# Redesigning a minibinder for a WD40 repeat protein

Our target is a WD40 repeat domain-containing protein from Nostocales.

Target sequence: MEATASGDGSVKLWTLDGKLFRTLVGHSAAVWRVAFNQDGKMVASGSGDNTVKLWTLDGKLHKTLKGHTAAIWGVAFSPDGKILASGSVDATVKLWKLDGTEITTLRGHTAAIRQIAISPDGSFIASGGDDNTLILWNLQRILHLDALNYGCKLVQDYLKTNTAVEKGETRAESLRDRLLCNHSQN

Starting binder: SLRAEIAYLVKRAFPKMSDERRAELTQQLIDAYDAERDGDAGAVQLPDADERPPKPTPDATERPGDGNQ

Backbone model:
Amino acid sequence: MEATASGDGSVKLWTLDGKLFRTLVGHSAAVWRVAFNQDGKMVASGSGDNTVKLWTLDGKLHKTLKGHTAAIWGVAFSPDGKILASGSVDATVKLWKLDGTEITTLRGHTAAIRQIAISPDGSFIASGGDDNTLILWNLQRILHLDALNYGCKLVQDYLKTNTAVEKGETRAESLRDRLLCNHSQN
Amino acid sequence: SLRAEIAYLVKRAFPKMSDERRAELTQQLIDAYDAERDGDAGAVQLPDADERPPKPTPDATERPGDGNQ
């Protein structure tokens, strides 16, 4: 099975002998990039409508990933199929769970991202942009930091509801140190 | 290995670049990453605009088998 991006806003799926198998319709602007997940049962499409769409091969739209503010020029699945990365003209990489949850936004590029890829063992993302940079991102570290930052956010939200504890950035940082909130930011 | 993972990414980004230049870029990325130990990322400045990854085409209807050629 092969997939093609289309300027008409569709994704076309083809059999290996070149016959049209299915047309995935839903984007409102040109599709710039498509990718299969590792088992080939899901397709991601990045579009000039500023969204990524996730499709199953039976043509069902699984999710629309909204958050980018410009066209999506790159999409890639992690090797385990659980994470999608998107690279955009808005100069950001975004990481997504397949349920539509945005994990984080990777900021470092200063111009449109032309291409992204995830390494075969899932440990790195590479992104190349119009800013003449190639950035290598440590995906495993980023996902670990996101998990710790979520725990820190829960503690911070608790501290906001208890004024005796929430006052002073020093106390919040000290509590995060005891909950390991601070070690991953270094 | 770290080198193998990074070399894969460089080859995907620059399929028309010479093997020697890709190896140099791979090493530059490794060095940048090592210099940022415990950081999220390492970055390499590309010296020439011609070494940037190709832009996607606006009418990408003719890209069958991009991953399955």

Every structure and binding outcome here is a computed prediction, with no measurement behind it.

## 1. Binder positions 40 and 45

We begin with aspartate 40 to leucine and glutamine 45 to glutamate. Asp40, in a loop, forms a salt bridge with the target's Arg141 and a backbone hydrogen bond with Asn138. Gln45, on the binder's strand, hydrogen-bonds to the backbone of target Asp131 and Asn132.

This form of the binder is predicted to grip more tightly, so we carry both replacements forward. Leu40 keeps the backbone bond and rests against Arg141 and Leu145 on a target helix, while Glu45 only grazes Asn132. Nonpolar packing may outweigh the lost polar contacts, though we cannot credit either replacement alone.

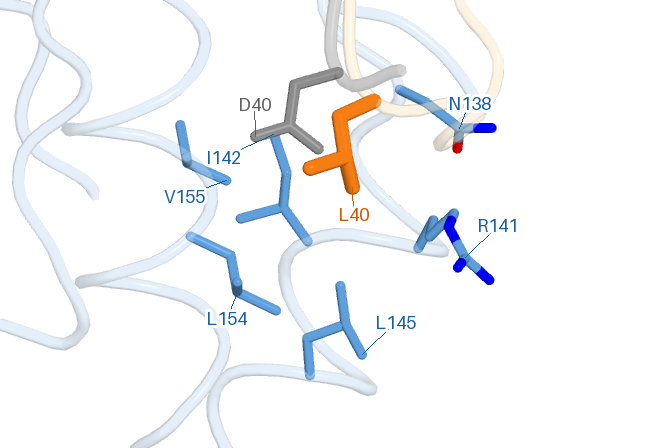
Aspartate 40 to leucine near target Asn138, Arg141 and Leu145, with the old side chain gray, the new one orange and target residues blue. In every panel, a dashed line is a polar contact in that particular model; some don't hold up in repeat predictions, and the text doesn't count them.

## 2. Binder position 9

Next comes leucine 9 to phenylalanine. From the binder's first helix, Leu9 nestles against target Ala117, Ile118, Ser119, Phe124 and Ala126.

Bearing this replacement, the binder is expected to bind less strongly than the best design so far. The ring reaches target Leu134 but leaves Ile118 and Ser119, and binder Glu5 loses its hydrogen bond to Ser119. The site probably cares about shape as well as hydrophobicity.

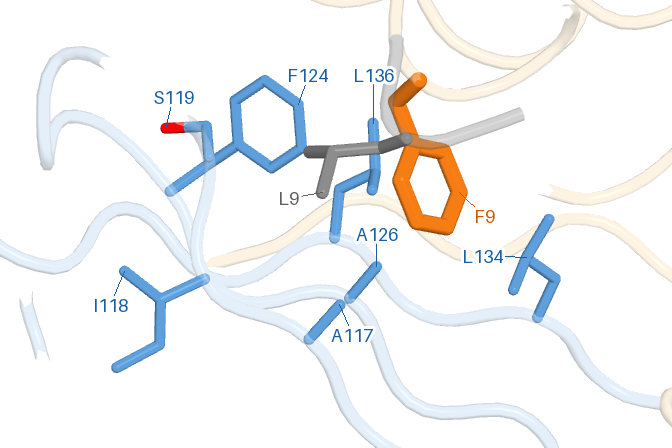
Leucine 9 to phenylalanine among target Ala117, Phe124, Ala126 and Leu134.

## 3. Binder positions 8 and 9

Now take tyrosine 8 to phenylalanine with leucine 9 to alanine. Tyr8 leans on the target's Pro120, and Leu9 fills the patch we just saw.

The prediction is that the pair makes binding worse, and no reliable pose emerges. Alanine may leave that patch underfilled, but Tyr8 loses its hydroxyl at the same time.

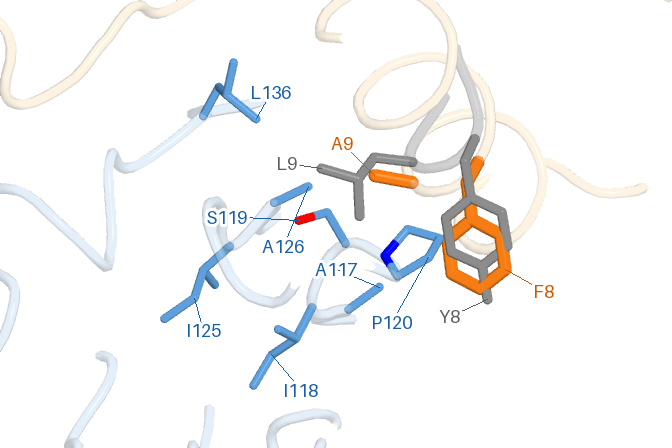
Tyrosine 8 to phenylalanine and leucine 9 to alanine near target Ala117, Pro120 and Ala126.

## 4. Binder positions 33 and 44

Here we try tyrosine 33 to tryptophan and valine 44 to aspartate. Tyr33, on the second helix, touches target Phe124 and Leu136 and hydrogen-bonds to Asn138. Val44 pairs its backbone with target Leu134.

This mutant's modelled grip is far weaker, and its placement is uncertain. Tryptophan may crowd the site, or aspartate, a poor strand former, may upset the pairing.

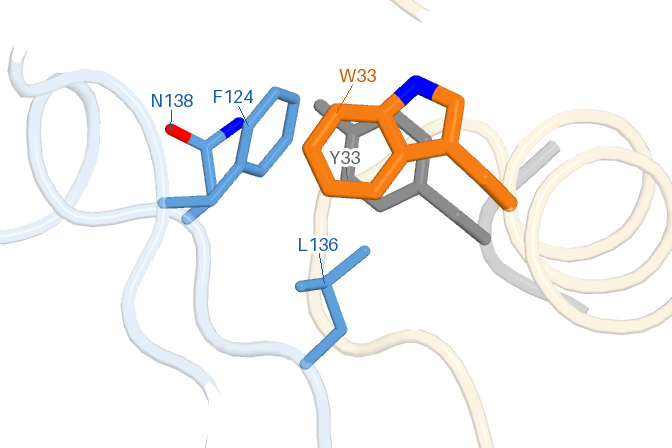
Tyrosine 33 to tryptophan beside target Phe124, Leu136 and Asn138.

## 5. Binder positions 59 and 63

In the binder's tail, we change aspartate 59 to glutamate and arginine 63 to isoleucine. The original residues only brush target Ala5 and Glu2, respectively.

With these replacements, predicted binding strength is about the same, and we keep the best design so far. Ile63 settles against Glu2, while Glu59 still hardly reaches Ala5. These side chains seem to contribute little.

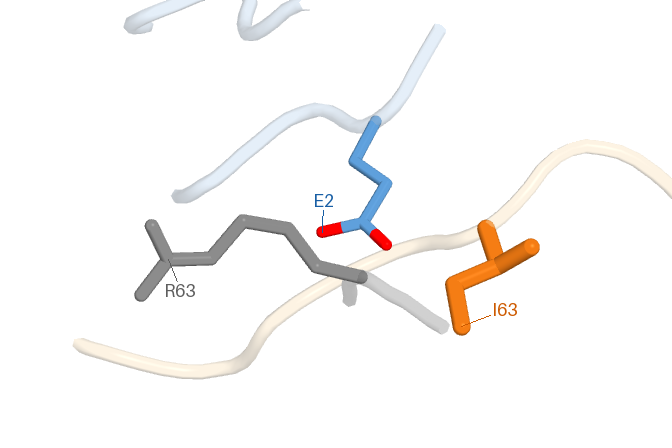
Arginine 63 to isoleucine near target Glu2, with the old binder laid onto the new pose.

## 6. Binder position 39

Consider glycine 39 to serine. This loop residue uses its backbone to hydrogen-bond with the target's Asn138.

The calculation says serine makes binding far worse, and it yields no trustworthy pose. Glycine allows backbone angles that other residues resist, and the loop may need them on its way into the strand.

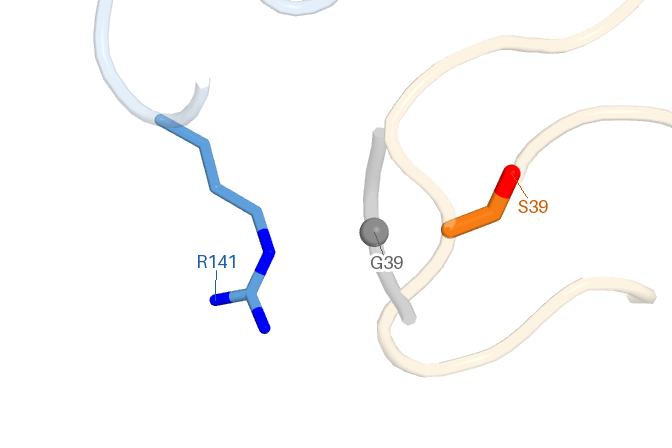
Glycine 39 to serine near target Arg141.

## 7. Binder position 36

Our next replacement is glutamate 36 to tyrosine. Glu36 sits in a loop and has no persistent contact with the target.

The tyrosine form is predicted to grip less tightly, and the model cannot place it with confidence. The contacts do not explain this result.

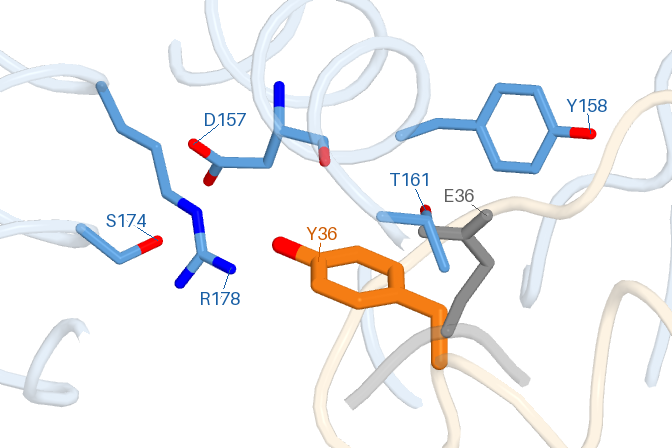
Glutamate 36 to tyrosine, shown with target Asp157, Tyr158 and Arg178.

## 8. Binder position 45

We return to the strand for glutamate 45 to threonine. Glu45 only skims the target's Asn132.

Carrying threonine, the binder is expected to bind about as strongly, so Glu45 stays. Thr45 lightly touches target Asn132 and Thr133, and binder Lys55 slips off target Trp73. Threonine suits strands, but it apparently finds little to hold here.

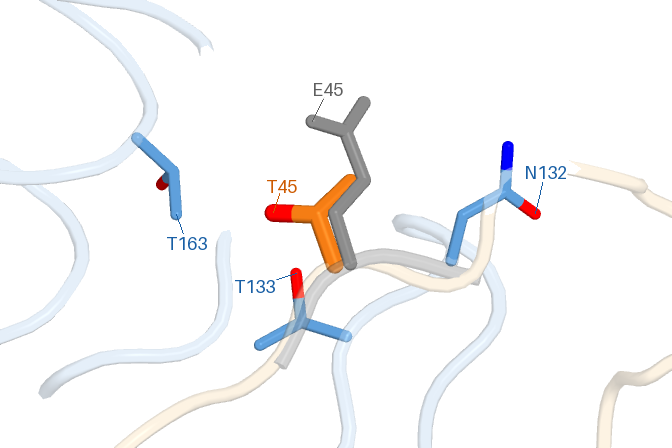
Glutamate 45 to threonine beside target Asn132 and Thr133.

## 9. Binder positions 6 and 59

This mutant combines isoleucine 6 to histidine with aspartate 59 to methionine. Ile6, on the first helix, lies against target Leu136, while Asp59 scarcely meets Ala5.

Together they make predicted binding far worse, leaving no dependable pose. A polar ring in a hydrophobic contact is the natural suspect, though neither replacement is tested alone.

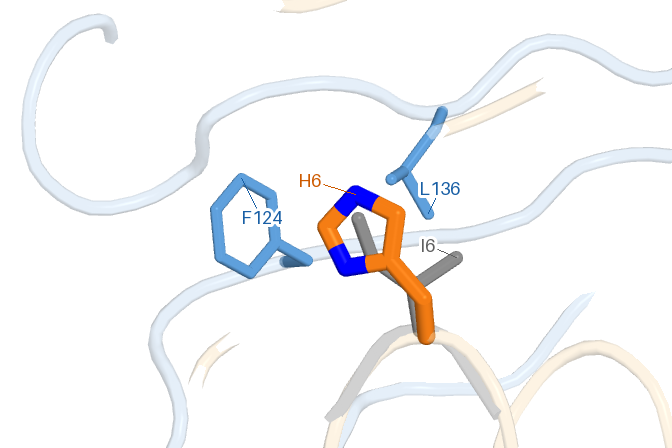
Isoleucine 6 to histidine near target Phe124 and Leu136.

## 10. Binder position 42

Now for glycine 42 to valine. Gly42, in the strand, makes a backbone hydrogen bond with target Leu136.

The valine form is modelled to grip more tightly and becomes the best design so far. Val42 keeps that bond and adds side-chain contact with Leu136. Binder Leu40 now reaches target Ile142, and binder Arg12 and Asp59 make backbone bonds to target Gln115 and Ala5. Binder Tyr33, however, lets go of Leu136 and Asn138. Valine probably helps by favoring a strand and covering nonpolar surface.

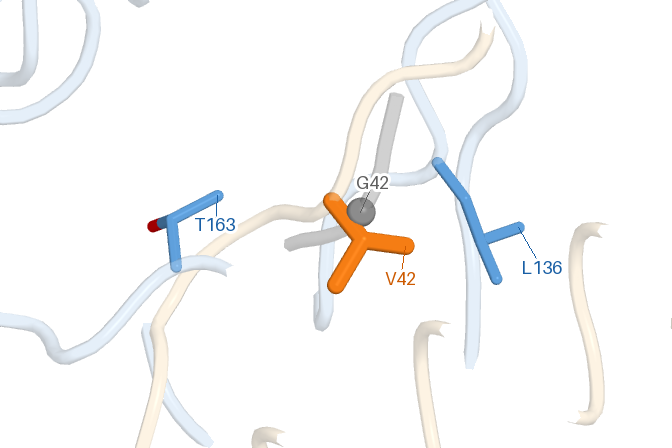
Glycine 42 to valine beside target Leu136.

## 11. Binder position 9

Back on the first helix, we try leucine 9 to histidine. Recall that Leu9 lies against target Ala117, Ile118, Ser119, Phe124 and Ala126.

Bearing histidine, the binder is predicted to bind far less strongly, with no convincing pose. A flat, polar ring probably mismatches this largely nonpolar patch in both shape and chemistry.

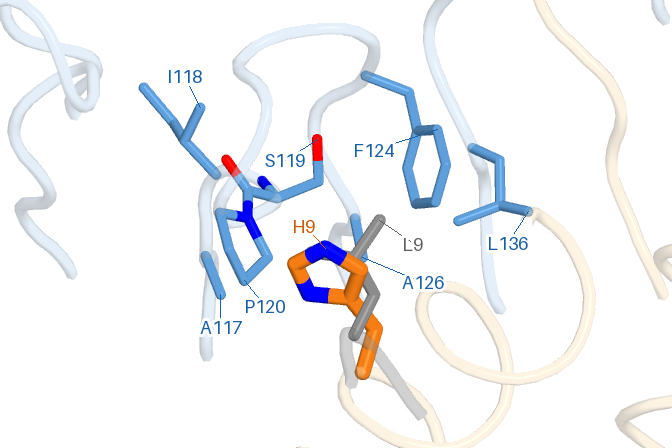
Leucine 9 to histidine among target Ala117, Ile118, Phe124 and Ala126.

## 12. Binder positions 5 and 8

Take glutamate 5 to glutamine with tyrosine 8 to alanine. Glu5 hydrogen-bonds to target Ser119 and the backbone of Asp121, close to that aspartate's negative charge. Tyr8 rests on target Pro120.

The pair makes little difference to computed binding, so we leave it behind. Gln5 keeps the bond to Asp121 but loses Ser119, and both new residues touch Pro120. Binder Arg12 shifts from target Gln115 to Ile118 and Pro120. Relief of charge repulsion may offset the losses, or neither side chain may matter much.

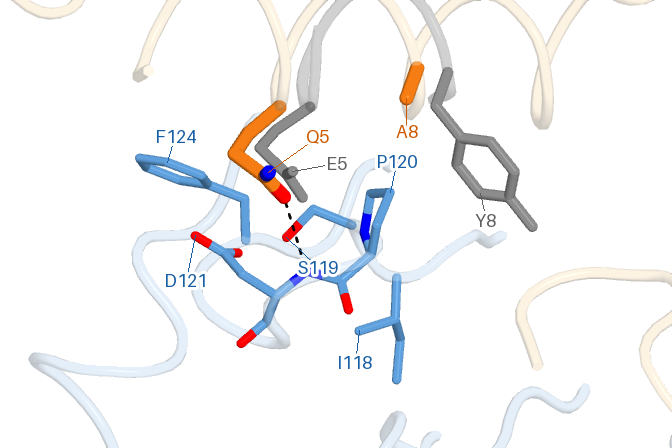
Glutamate 5 to glutamine and tyrosine 8 to alanine near target Ser119, Pro120 and Asp121.

## 13. Binder position 9

Here is leucine 9 to glutamate, again where the binder meets target Ala117, Phe124 and their neighbors.

The glutamate form has a far weaker predicted grip, and its pose is unresolved. Burying a charge with no partner is probably costly on a surface that leucine fits well.

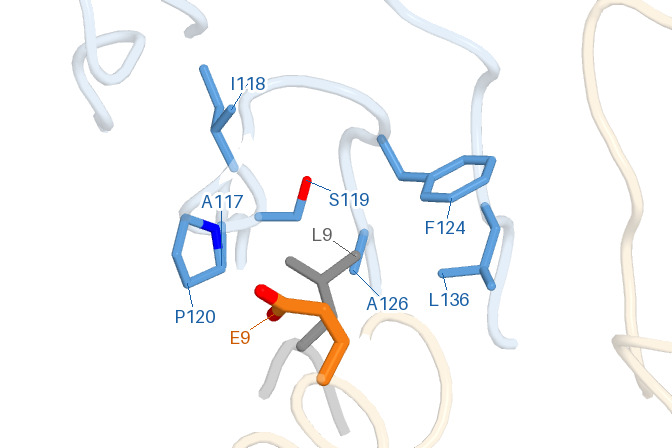
Leucine 9 to glutamate among target Ala117, Ile118, Phe124 and Ala126.

## 14. Binder position 53

In the tail, we change proline 53 to threonine. Pro53 makes a backbone hydrogen bond to target Arg114 and sits against Gln115 and Gly128.

With threonine, the binder's expected strength is essentially unchanged, and we retain proline. Thr53 makes the same contacts, which suggests that the proline ring is dispensable.

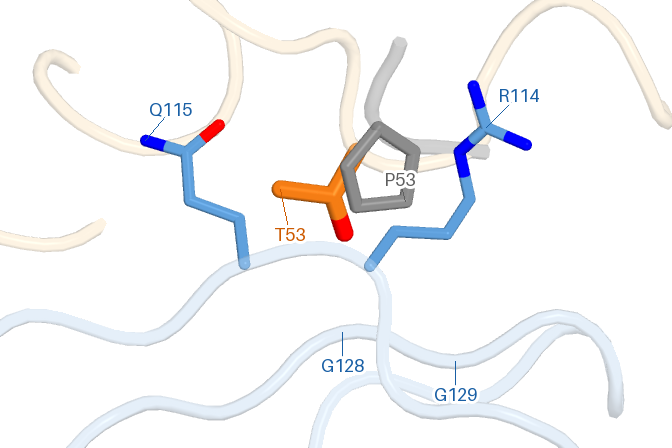
Proline 53 to threonine near target Arg114, Gln115 and Gly128.

## 15. Binder position 13

Consider alanine 13 to leucine. Ala13, on the first helix, only just reaches the target's Gln115.

The model says leucine makes the binder bind far better, and we keep it. Leu13 spreads across target Gln115, Ile116, Ala117, Ala126 and Ser127. Binder Glu5 and Arg12 lose their hydrogen bonds to target Ser119 and Gln115. Leucine likely fills space that alanine leaves empty, more than repaying those losses.

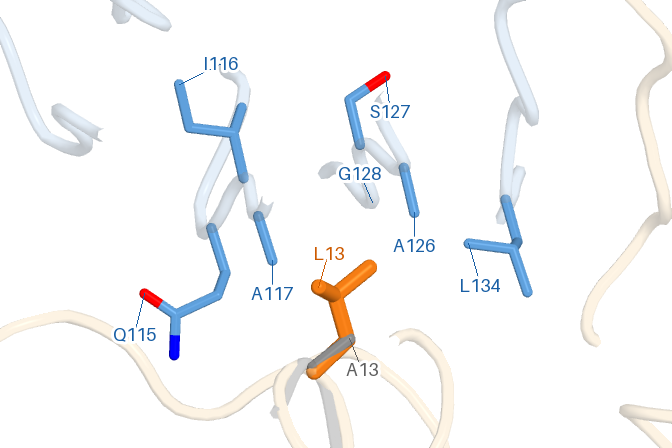
Alanine 13 to leucine among target Gln115, Ile116, Ala117, Ala126 and Ser127.

## What this target wants

The best design overall carries alanine 13 to leucine, aspartate 40 to leucine, glycine 42 to valine and glutamine 45 to glutamate. It is predicted to bind far better than the starting binder, with a confidently modelled interface.

Final binder: SLRAEIAYLVKRLFPKMSDERRAELTQQLIDAYDAERDGLAVAVELPDADERPPKPTPDATERPGDGNQ

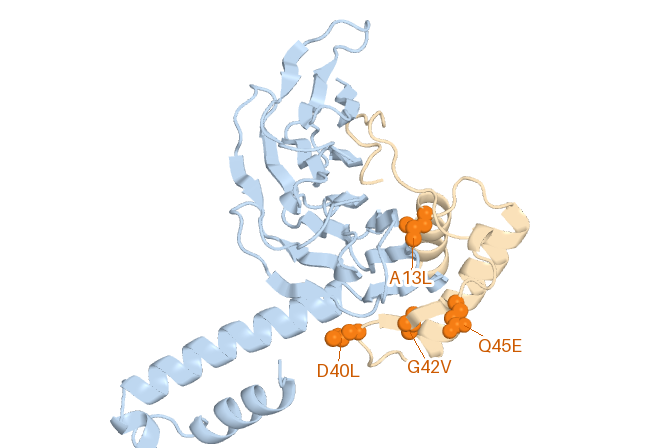
The final complex, with the target pale blue, the binder pale orange and the side chains that differ from the start as orange spheres.

The predictions favor well-fitted aliphatic side chains on the target's strands. That means leucines at binder positions 9 and 13, over target Ala117 and Ala126, and Ile6 and Val42 against target Leu136. Binder Leu40 extends the nonpolar contact to the target's helix, though it is never tested alone.

They also favor keeping the backbone pairing of binder residues 40, 42, 44 and 46 with target Asn138, Leu136, Leu134 and Asn132, and the glycine at binder position 39. The tail adds contacts, including binder Arg52 with target Asp130 and binder Pro56 with target Trp32 and Trp73. Binder positions 5, 8, 45, 53, 59 and 63 appear to allow some variation.

The predictions argue against rings or a negative charge at binder position 9, serine at 39 and tyrosine at 36. They also disfavor three binder pairs whose members remain unseparated: Phe8 with Ala9, Trp33 with Asp44, and His6 with Met59.